A phenylalanine on one of the target's helices, close to a methionine, marked a largely hydrophobic binding site. The target was an SCP2 domain-containing protein from Thermotogota, and the binder was an 82-residue minibinder that lay against it mainly through its third helix.

Target sequence: MTAEKIARIIKEHFDEISVGDFSGTFQIIVHGETSEAFSFIFSEGKMEFAKGKIDNPDCTIETDEATFQALLEGTKRPMAAFMTGKLKVTGNLDLALKFGQMLG

Starting binder: SESERIEEEMREVREFFEEPMRNRDRMSEEEEREVKRRMPEIVKRLRRRFGDSEEGREYIAMFTAMYILYRIDFRIRLRRRR

The predicted pose of the binder on its target:
């Protein structure tokens, strides 16, 4: 499953819910033969999706295509990916936690 | 020693975050709900304990990433079952 398909599954979820007064920008960057970025912009009770990087996101998860797939398939331990620099999270960790909580 | 107790605590926390990803196909709905409830509470506890140090912030970032990956995987699995 491509990184874009995964990002659109996340988009479909947020399209179906209200996010209340939550606001902020969450970005996922996946490096492969080309780098792809997917942004989730929360404001005024809803989420807007954008393909591509945006300026000054509040929180970014950055990885590469092979690592992303291995993590989701369970064939790579997240600790190993993080310790080798193949998985990074930067910015507002409170926003990141809330993003994850709303995914389910 | 104190150092050994901290290492044991961190090892247990790491396993708590990684175990659901390894066994997600065998988890019941109740087990998944409990993991969903506990993961963010553990991150908040670690932020209170370690959040002011550079090393602690790296652990918190790592565990936050693991939580998000778990939630993304949950959405993917839910879609596949539909």
């Amino acid at each position: 499953m491509t990184a874009e398909k995964i990002a659109r599954i996340i988009k479909e979820h947020f399209d179906e819910i209200s996010v209340g007064d939550f606001s902020g920008t969450f970005q996922i960057i996946v490096h492969g033969e080309t780098s792809e970025a997917f942004s989730f912009i929360f404001s005024e009770g809803k989420m807007e999706f954008a393909k591509g990087k945006i300026d000054n996101p509040d929180c970014t998860i950055e990885t590469d295509e092979a690592t992303f797939q291995a993590l989701l398939e369970g064939t790579k331990r997240p600790m190993a990916a993080f310790m080798t620099g193949k998985l990074k999270v930067t910015g507002n960790l409170d926003l990141a936690l809330k993003f994850g909580q709303m995914l389910g | 020693s104190e150092s050994e107790r901290i290492e044991e605590e961190m090892r247990e926390v790491r396993e708590f975050f990684e175990e659901p990803m390894r066994n997600r196909d065998r988890m019941s709905e109740e087990e998944e709900r409990e993991v969903k409830r506990r993961m963010p509470e553990i991150v908040k506890r670690l932020r209170r304990r370690f959040g002011d140090s550079e090393e602690g912030r790296e652990y918190i970032a790592m565990f936050t990433a693991m939580y998000i990956l778990y939630r993304i995987d949950f959405r993917i699995r839910l879609r596949r079952r539909r």

Nothing was measured in the laboratory: all structures and binding effects were computed. Each mutant was made by swapping binder residues in the current lead, the best design up to that point, and was compared with it.

Leucine in place of Glu15, aspartate in place of Glu58 and glutamine in place of Asp73 left predicted binding about unchanged. Gln73 gained a hydrogen bond to the backbone of target Leu72, but binder Ile76 lost its packing there. The other two positions hardly met the target, and the swaps were dropped.

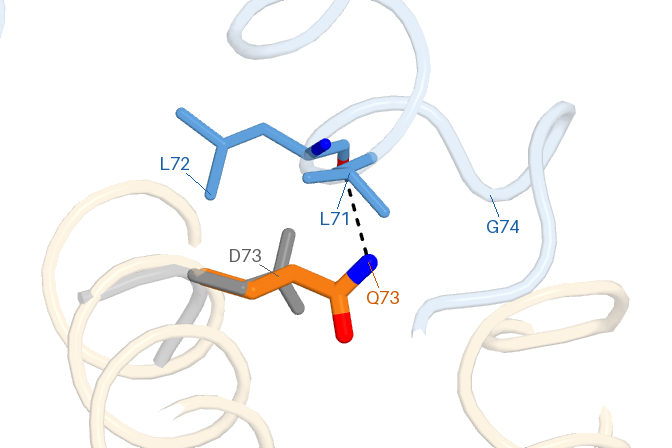
Glutamine (orange) in place of Asp73 (gray), with target Leu71, Leu72 and Gly74 (blue). Here and below, any dashes link polar atoms that lie close in one sampled model; the text goes by what most predictions agree on, which may be fewer bonds.

The mutant with aspartate in place of Glu18, glutamine in place of Lys36 and asparagine in place of Ile68 was predicted to bind far less tightly. It could not be placed reliably. Ile68 had sat among target Phe26, Ile61, Ala96 and Phe99, where a polar amide would probably lack partners.

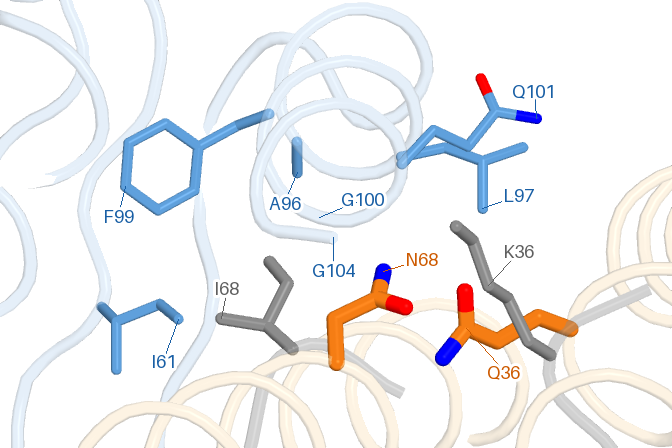
Asparagine in place of Ile68 and glutamine in place of Lys36, overlaid on the earlier pose, with target Ile61, Phe99 and Gly104.

My read on leucine in place of Arg24 was a probable loss in computed affinity. This loop arginine had hydrogen-bonded to the backbone of target Leu72 and Glu73. A leucine side chain cannot do that, which may explain why the pose became uncertain.

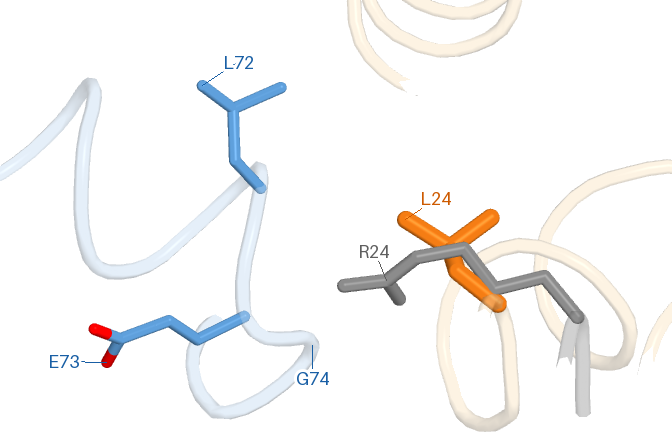
Leucine in place of Arg24, with target Leu72, Glu73 and Gly74.

With isoleucine in place of Ala61, phenylalanine in place of Met62 and valine in place of Thr64, predicted affinity was far lower, and no dependable complex emerged. The original residues had fitted against target Met79, Phe82, Leu93 and Ala96, so added bulk may have crowded this surface.

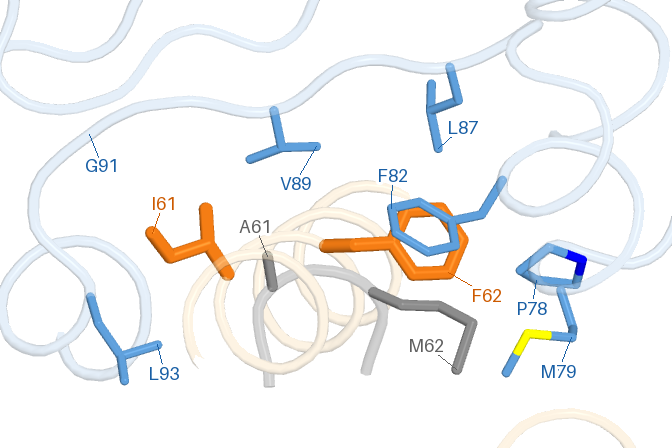
Phenylalanine in place of Met62 and isoleucine in place of Ala61, with target Met79, Phe82 and Leu93.

Glycine in place of Ala65 left modelled binding essentially unchanged and was not adopted. The alanine methyl had rested on target Leu87 and Val89, whereas glycine only grazed Phe82 and Val89. Binder Ala61 picked up packing on target Val89, perhaps compensating.

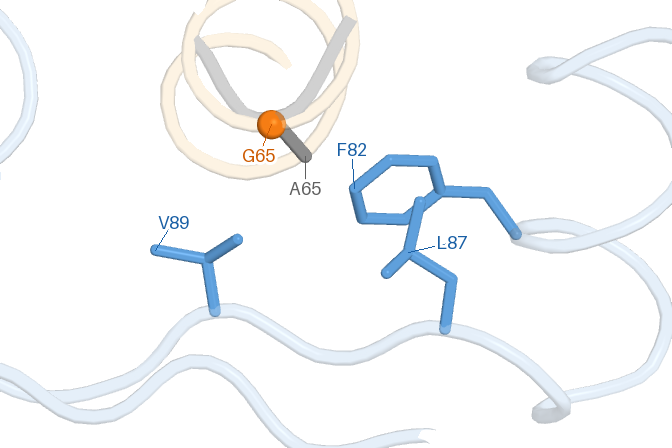
Glycine in place of Ala65, with target Phe82, Leu87 and Val89.

The mutant with lysine in place of Arg47 was predicted to bind more tightly and became the current lead. Both residues formed a salt bridge from the second helix to target Asp94. The gain may have arisen elsewhere, since binder Arg71 now hydrogen-bonded to the backbone of target Gly104.

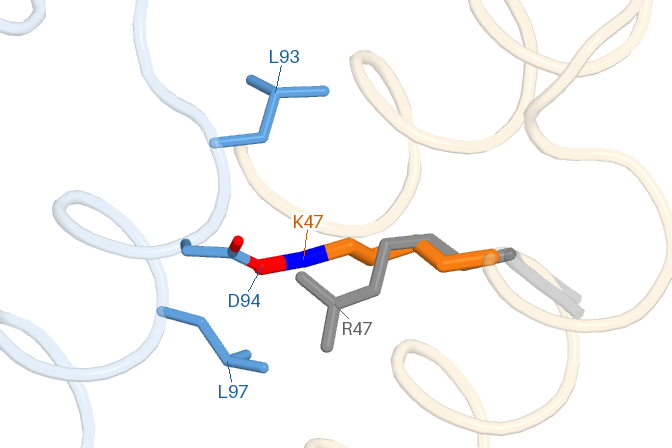
Lysine in place of Arg47, with target Leu93, Asp94 and Leu97.

I read leucine in place of Arg14, valine in place of Pro40 and leucine in place of Lys47 as a gain in predicted affinity, and all were kept. Leu14 still met target Met79, and Val40 still met target Leu97 and Gln101. Leu47 traded the salt bridge for packing on target Leu93. Either nonpolar contact or removing a proline from a helix could have helped.

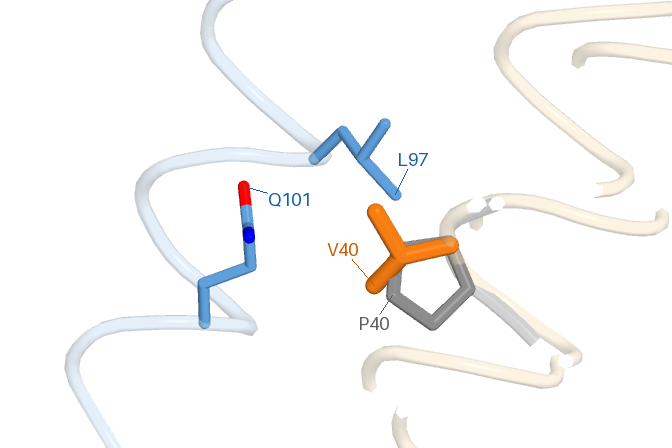
Valine in place of Pro40, with target Leu97 and Gln101.

Once the sequence had phenylalanine in place of Tyr59, isoleucine in place of Leu69 and tyrosine in place of Arg79, expected affinity was higher, and all three were carried forward. Phe59 let go of target Met79, while Ile69 kept target Phe68 and Leu71 but lost Leu72. Tyr79 exchanged a salt bridge with target Glu12 for packing and a hydrogen bond with target Lys5, plausibly a useful trade, though not tested alone.

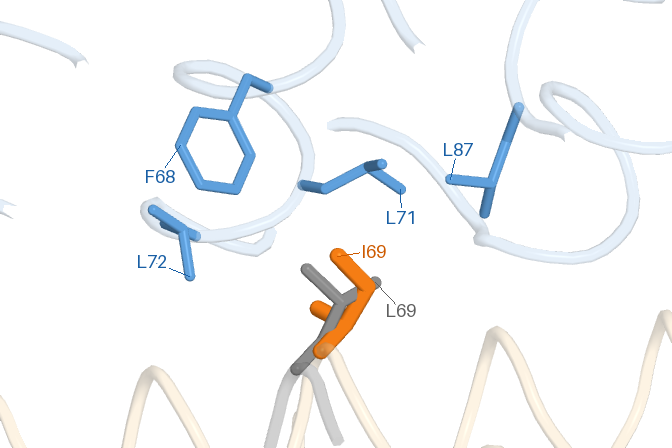
Isoleucine in place of Leu69, with target Phe68, Leu71 and Leu72.

Phenylalanine in place of Met21, isoleucine in place of Lys44 and leucine in place of Ile69 weakened predicted binding. Phe21 reached target Pro78, Ile44 stayed on target Leu97, and Leu69 held target Phe68 and Leu71. These contacts did not explain the loss, although binder Tyr67 gave up a hydrogen bond.

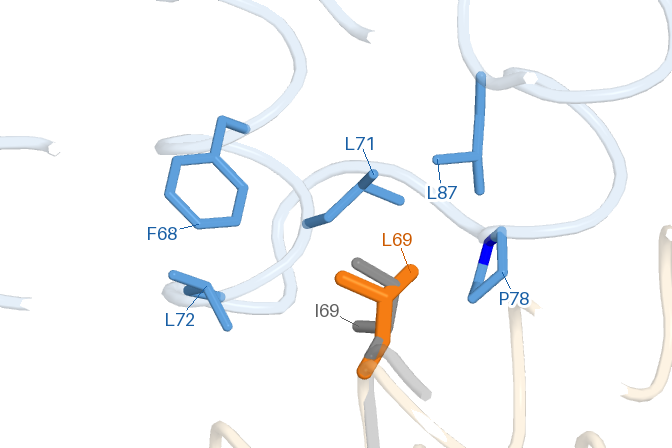
Leucine in place of Ile69, with target Phe68, Leu71 and Pro78.

The mutant with arginine in place of Met62 was modelled as binding less tightly. Both side chains lay against target Phe82, so the likely cost was bringing a charge onto a nonpolar patch.

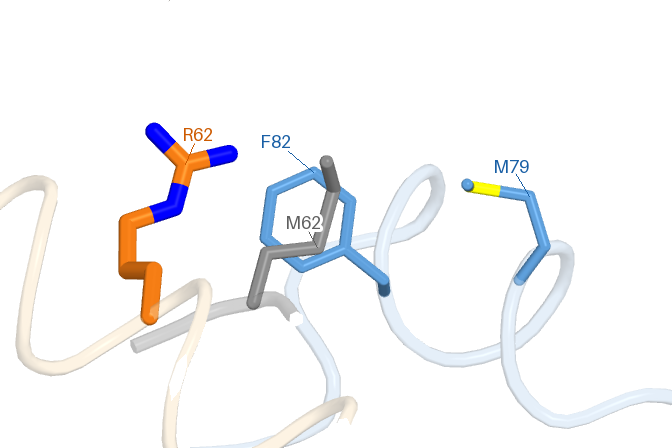
Arginine in place of Met62, with target Met79 and Phe82.

My read on leucine in place of Phe63 and glycine in place of Ala65 was a gain in computed affinity, and the pair joined the current lead. Position 63 had no lasting target contact either way, and glycine loosened the packing on target Phe82 and Leu87. Binder Glu18 and Arg71 gained hydrogen bonds to the target backbone. Since glycine alone had been neutral earlier, any benefit from it probably depended on its surroundings.

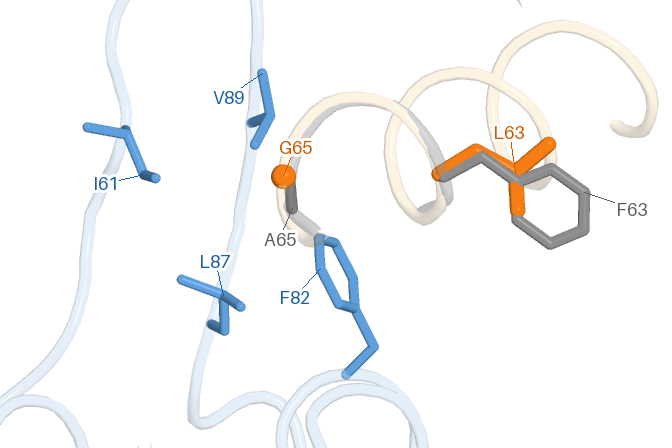
Glycine in place of Ala65 and leucine in place of Phe63, with target Ile61, Phe82 and Val89.

With isoleucine in place of Glu18, tryptophan in place of Met62 and methionine in place of Ile76, predicted affinity was lower. Trp62 spread over target Ala81, Phe82 and Leu87. That apparently failed to offset position 18 losing its salt bridge to target Arg77 and position 76 losing target Met1 and Ile6.

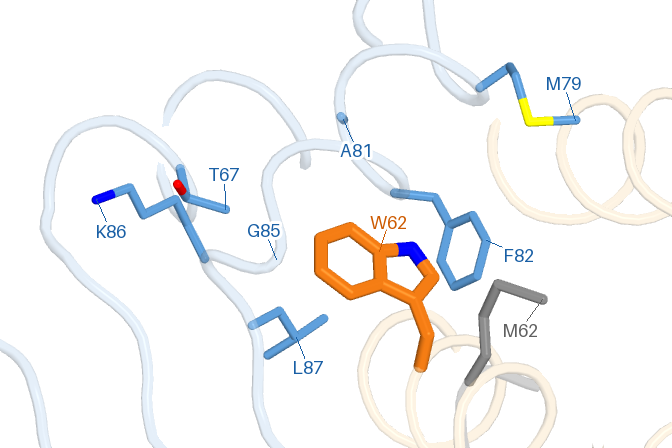
Tryptophan in place of Met62, with target Ala81, Phe82 and Leu87.

Isoleucine in place of Leu14, arginine in place of Glu18 and lysine in place of Met62 weakened modelled binding. Ile14 still touched target Met79, but the charge reversal at 18 removed the bridge to target Arg77, and Lys62 set a charge beside target Phe82. Either could have hurt.

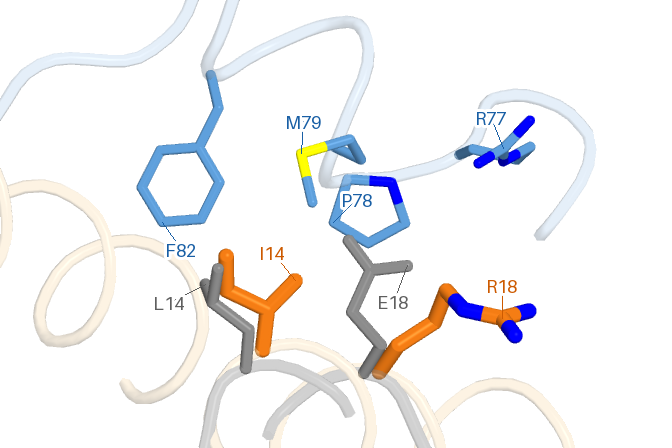
Arginine in place of Glu18 and isoleucine in place of Leu14, with target Arg77 and Met79.

The mutant with tyrosine in place of Ile60 and threonine in place of Ile69 was expected to bind far less tightly. Tyr60 remained on target Leu93, while Thr69 lost target Phe68 and met Pro78 instead. The smaller, polar threonine probably suited this hydrophobic spot poorly.

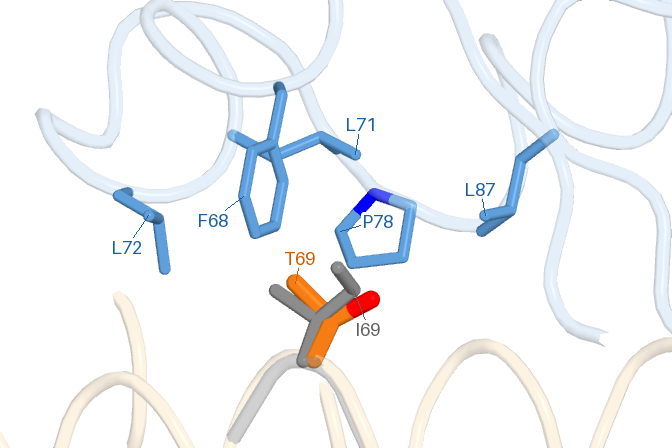
Threonine in place of Ile69, with target Phe68, Leu71 and Pro78.

I read leucine in place of Ile60, glycine in place of Ile69 and serine in place of Ile72 as a large loss in predicted affinity. The binder's placement was unresolved. Ile69 and Ile72 had covered target Phe68, Leu71, Ile10 and Leu72, and shrinking both presumably hollowed out the interface.

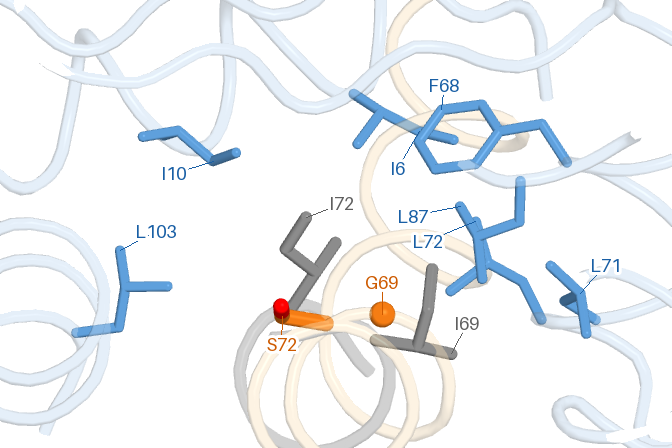
Serine in place of Ile72 and glycine in place of Ile69, overlaid on the earlier pose, with target Ile10, Phe68 and Leu71.

Once the binder had phenylalanine in place of Leu47, asparagine in place of Arg57 and phenylalanine in place of Tyr67, computed affinity was far lower, with no trustworthy pose. Arg57 and Tyr67 had hydrogen-bonded to the target backbone at Gly91 and Gln101, respectively. Losing those bonds, or crowding target Leu93 with Phe47, may have been responsible.

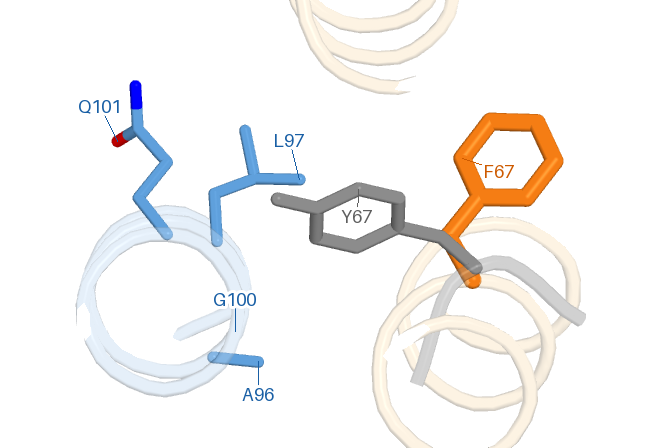
Phenylalanine in place of Tyr67, overlaid on the earlier pose, with target Leu97, Gly100 and Gln101.

Tyrosine in place of Phe16 and serine in place of Ala61 left predicted binding much the same and were not kept. Position 16 made no stable target contact. Serine only brushed target Val89 and Leu93, where alanine had packed, but was apparently small enough to be tolerated.

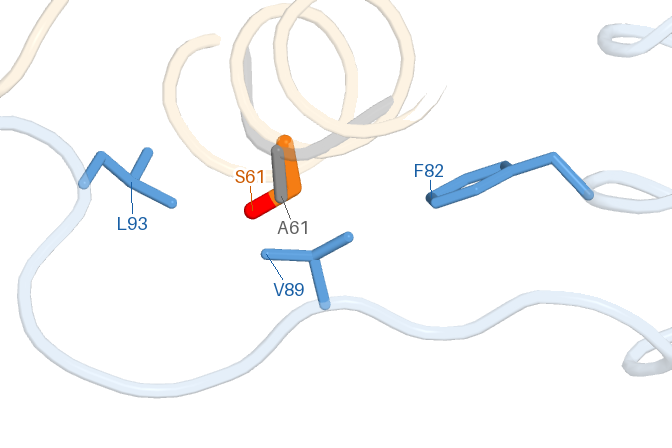
Serine in place of Ala61, with target Phe82, Val89 and Leu93.

The mutant with methionine in place of Leu47, histidine in place of Arg71 and glutamine in place of Asp73 was predicted to bind far less tightly. Met47 stayed on target Leu93, and Gln73 added hydrogen bonds to the target backbone. The shorter His71 lost the bond to target Gln101, and binder Lys36 and Arg57 lost their bonds to the target too, which together may explain the drop.

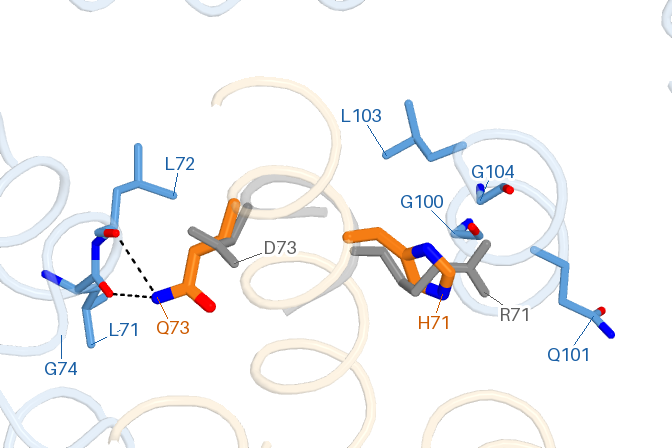
Histidine in place of Arg71 and glutamine in place of Asp73, with target Leu72, Gly100, Gln101 and Gly104.

The best design carried Leu14, Val40, Leu47, Phe59, Leu63, Gly65, Ile69 and Tyr79. It was predicted to bind far better than the starting binder, with a confidently modelled interface.

Final binder: SESERIEEEMREVLEFFEEPMRNRDRMSEEEEREVKRRMVEIVKRLLRRFGDSEEGREFIAMLTGMYIIYRIDFRIRLYRRR

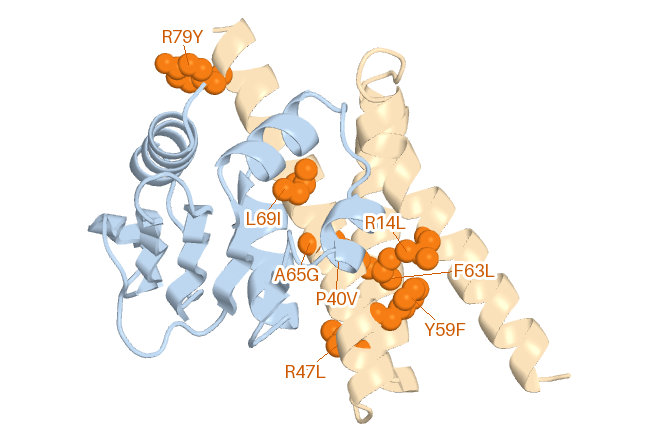
The final complex, with the target pale blue, the binder pale orange and side chains changed from the start as orange spheres.

The predictions favored a hydrophobic face on the binder's third helix: Met62 against target Met79 and Phe82, isoleucines at 68, 69, 72 and 76, and small residues at 61 and 65. Leu14, Val40, Leu47 and Tyr79 suited the surrounding surface, although they arrived only in groups.

Around that core, the models favored an acidic Glu18 facing target Arg77, and side chains able to hydrogen-bond to the target backbone at binder Arg24, Arg57, Tyr67 and Arg71. Single swaps argued against leucine at 24 and arginine at 62. Combined swaps argued, less directly, against small or polar residues at 68, 69 and 72, extra bulk at 61 and 62, and removing the negative charge at 18.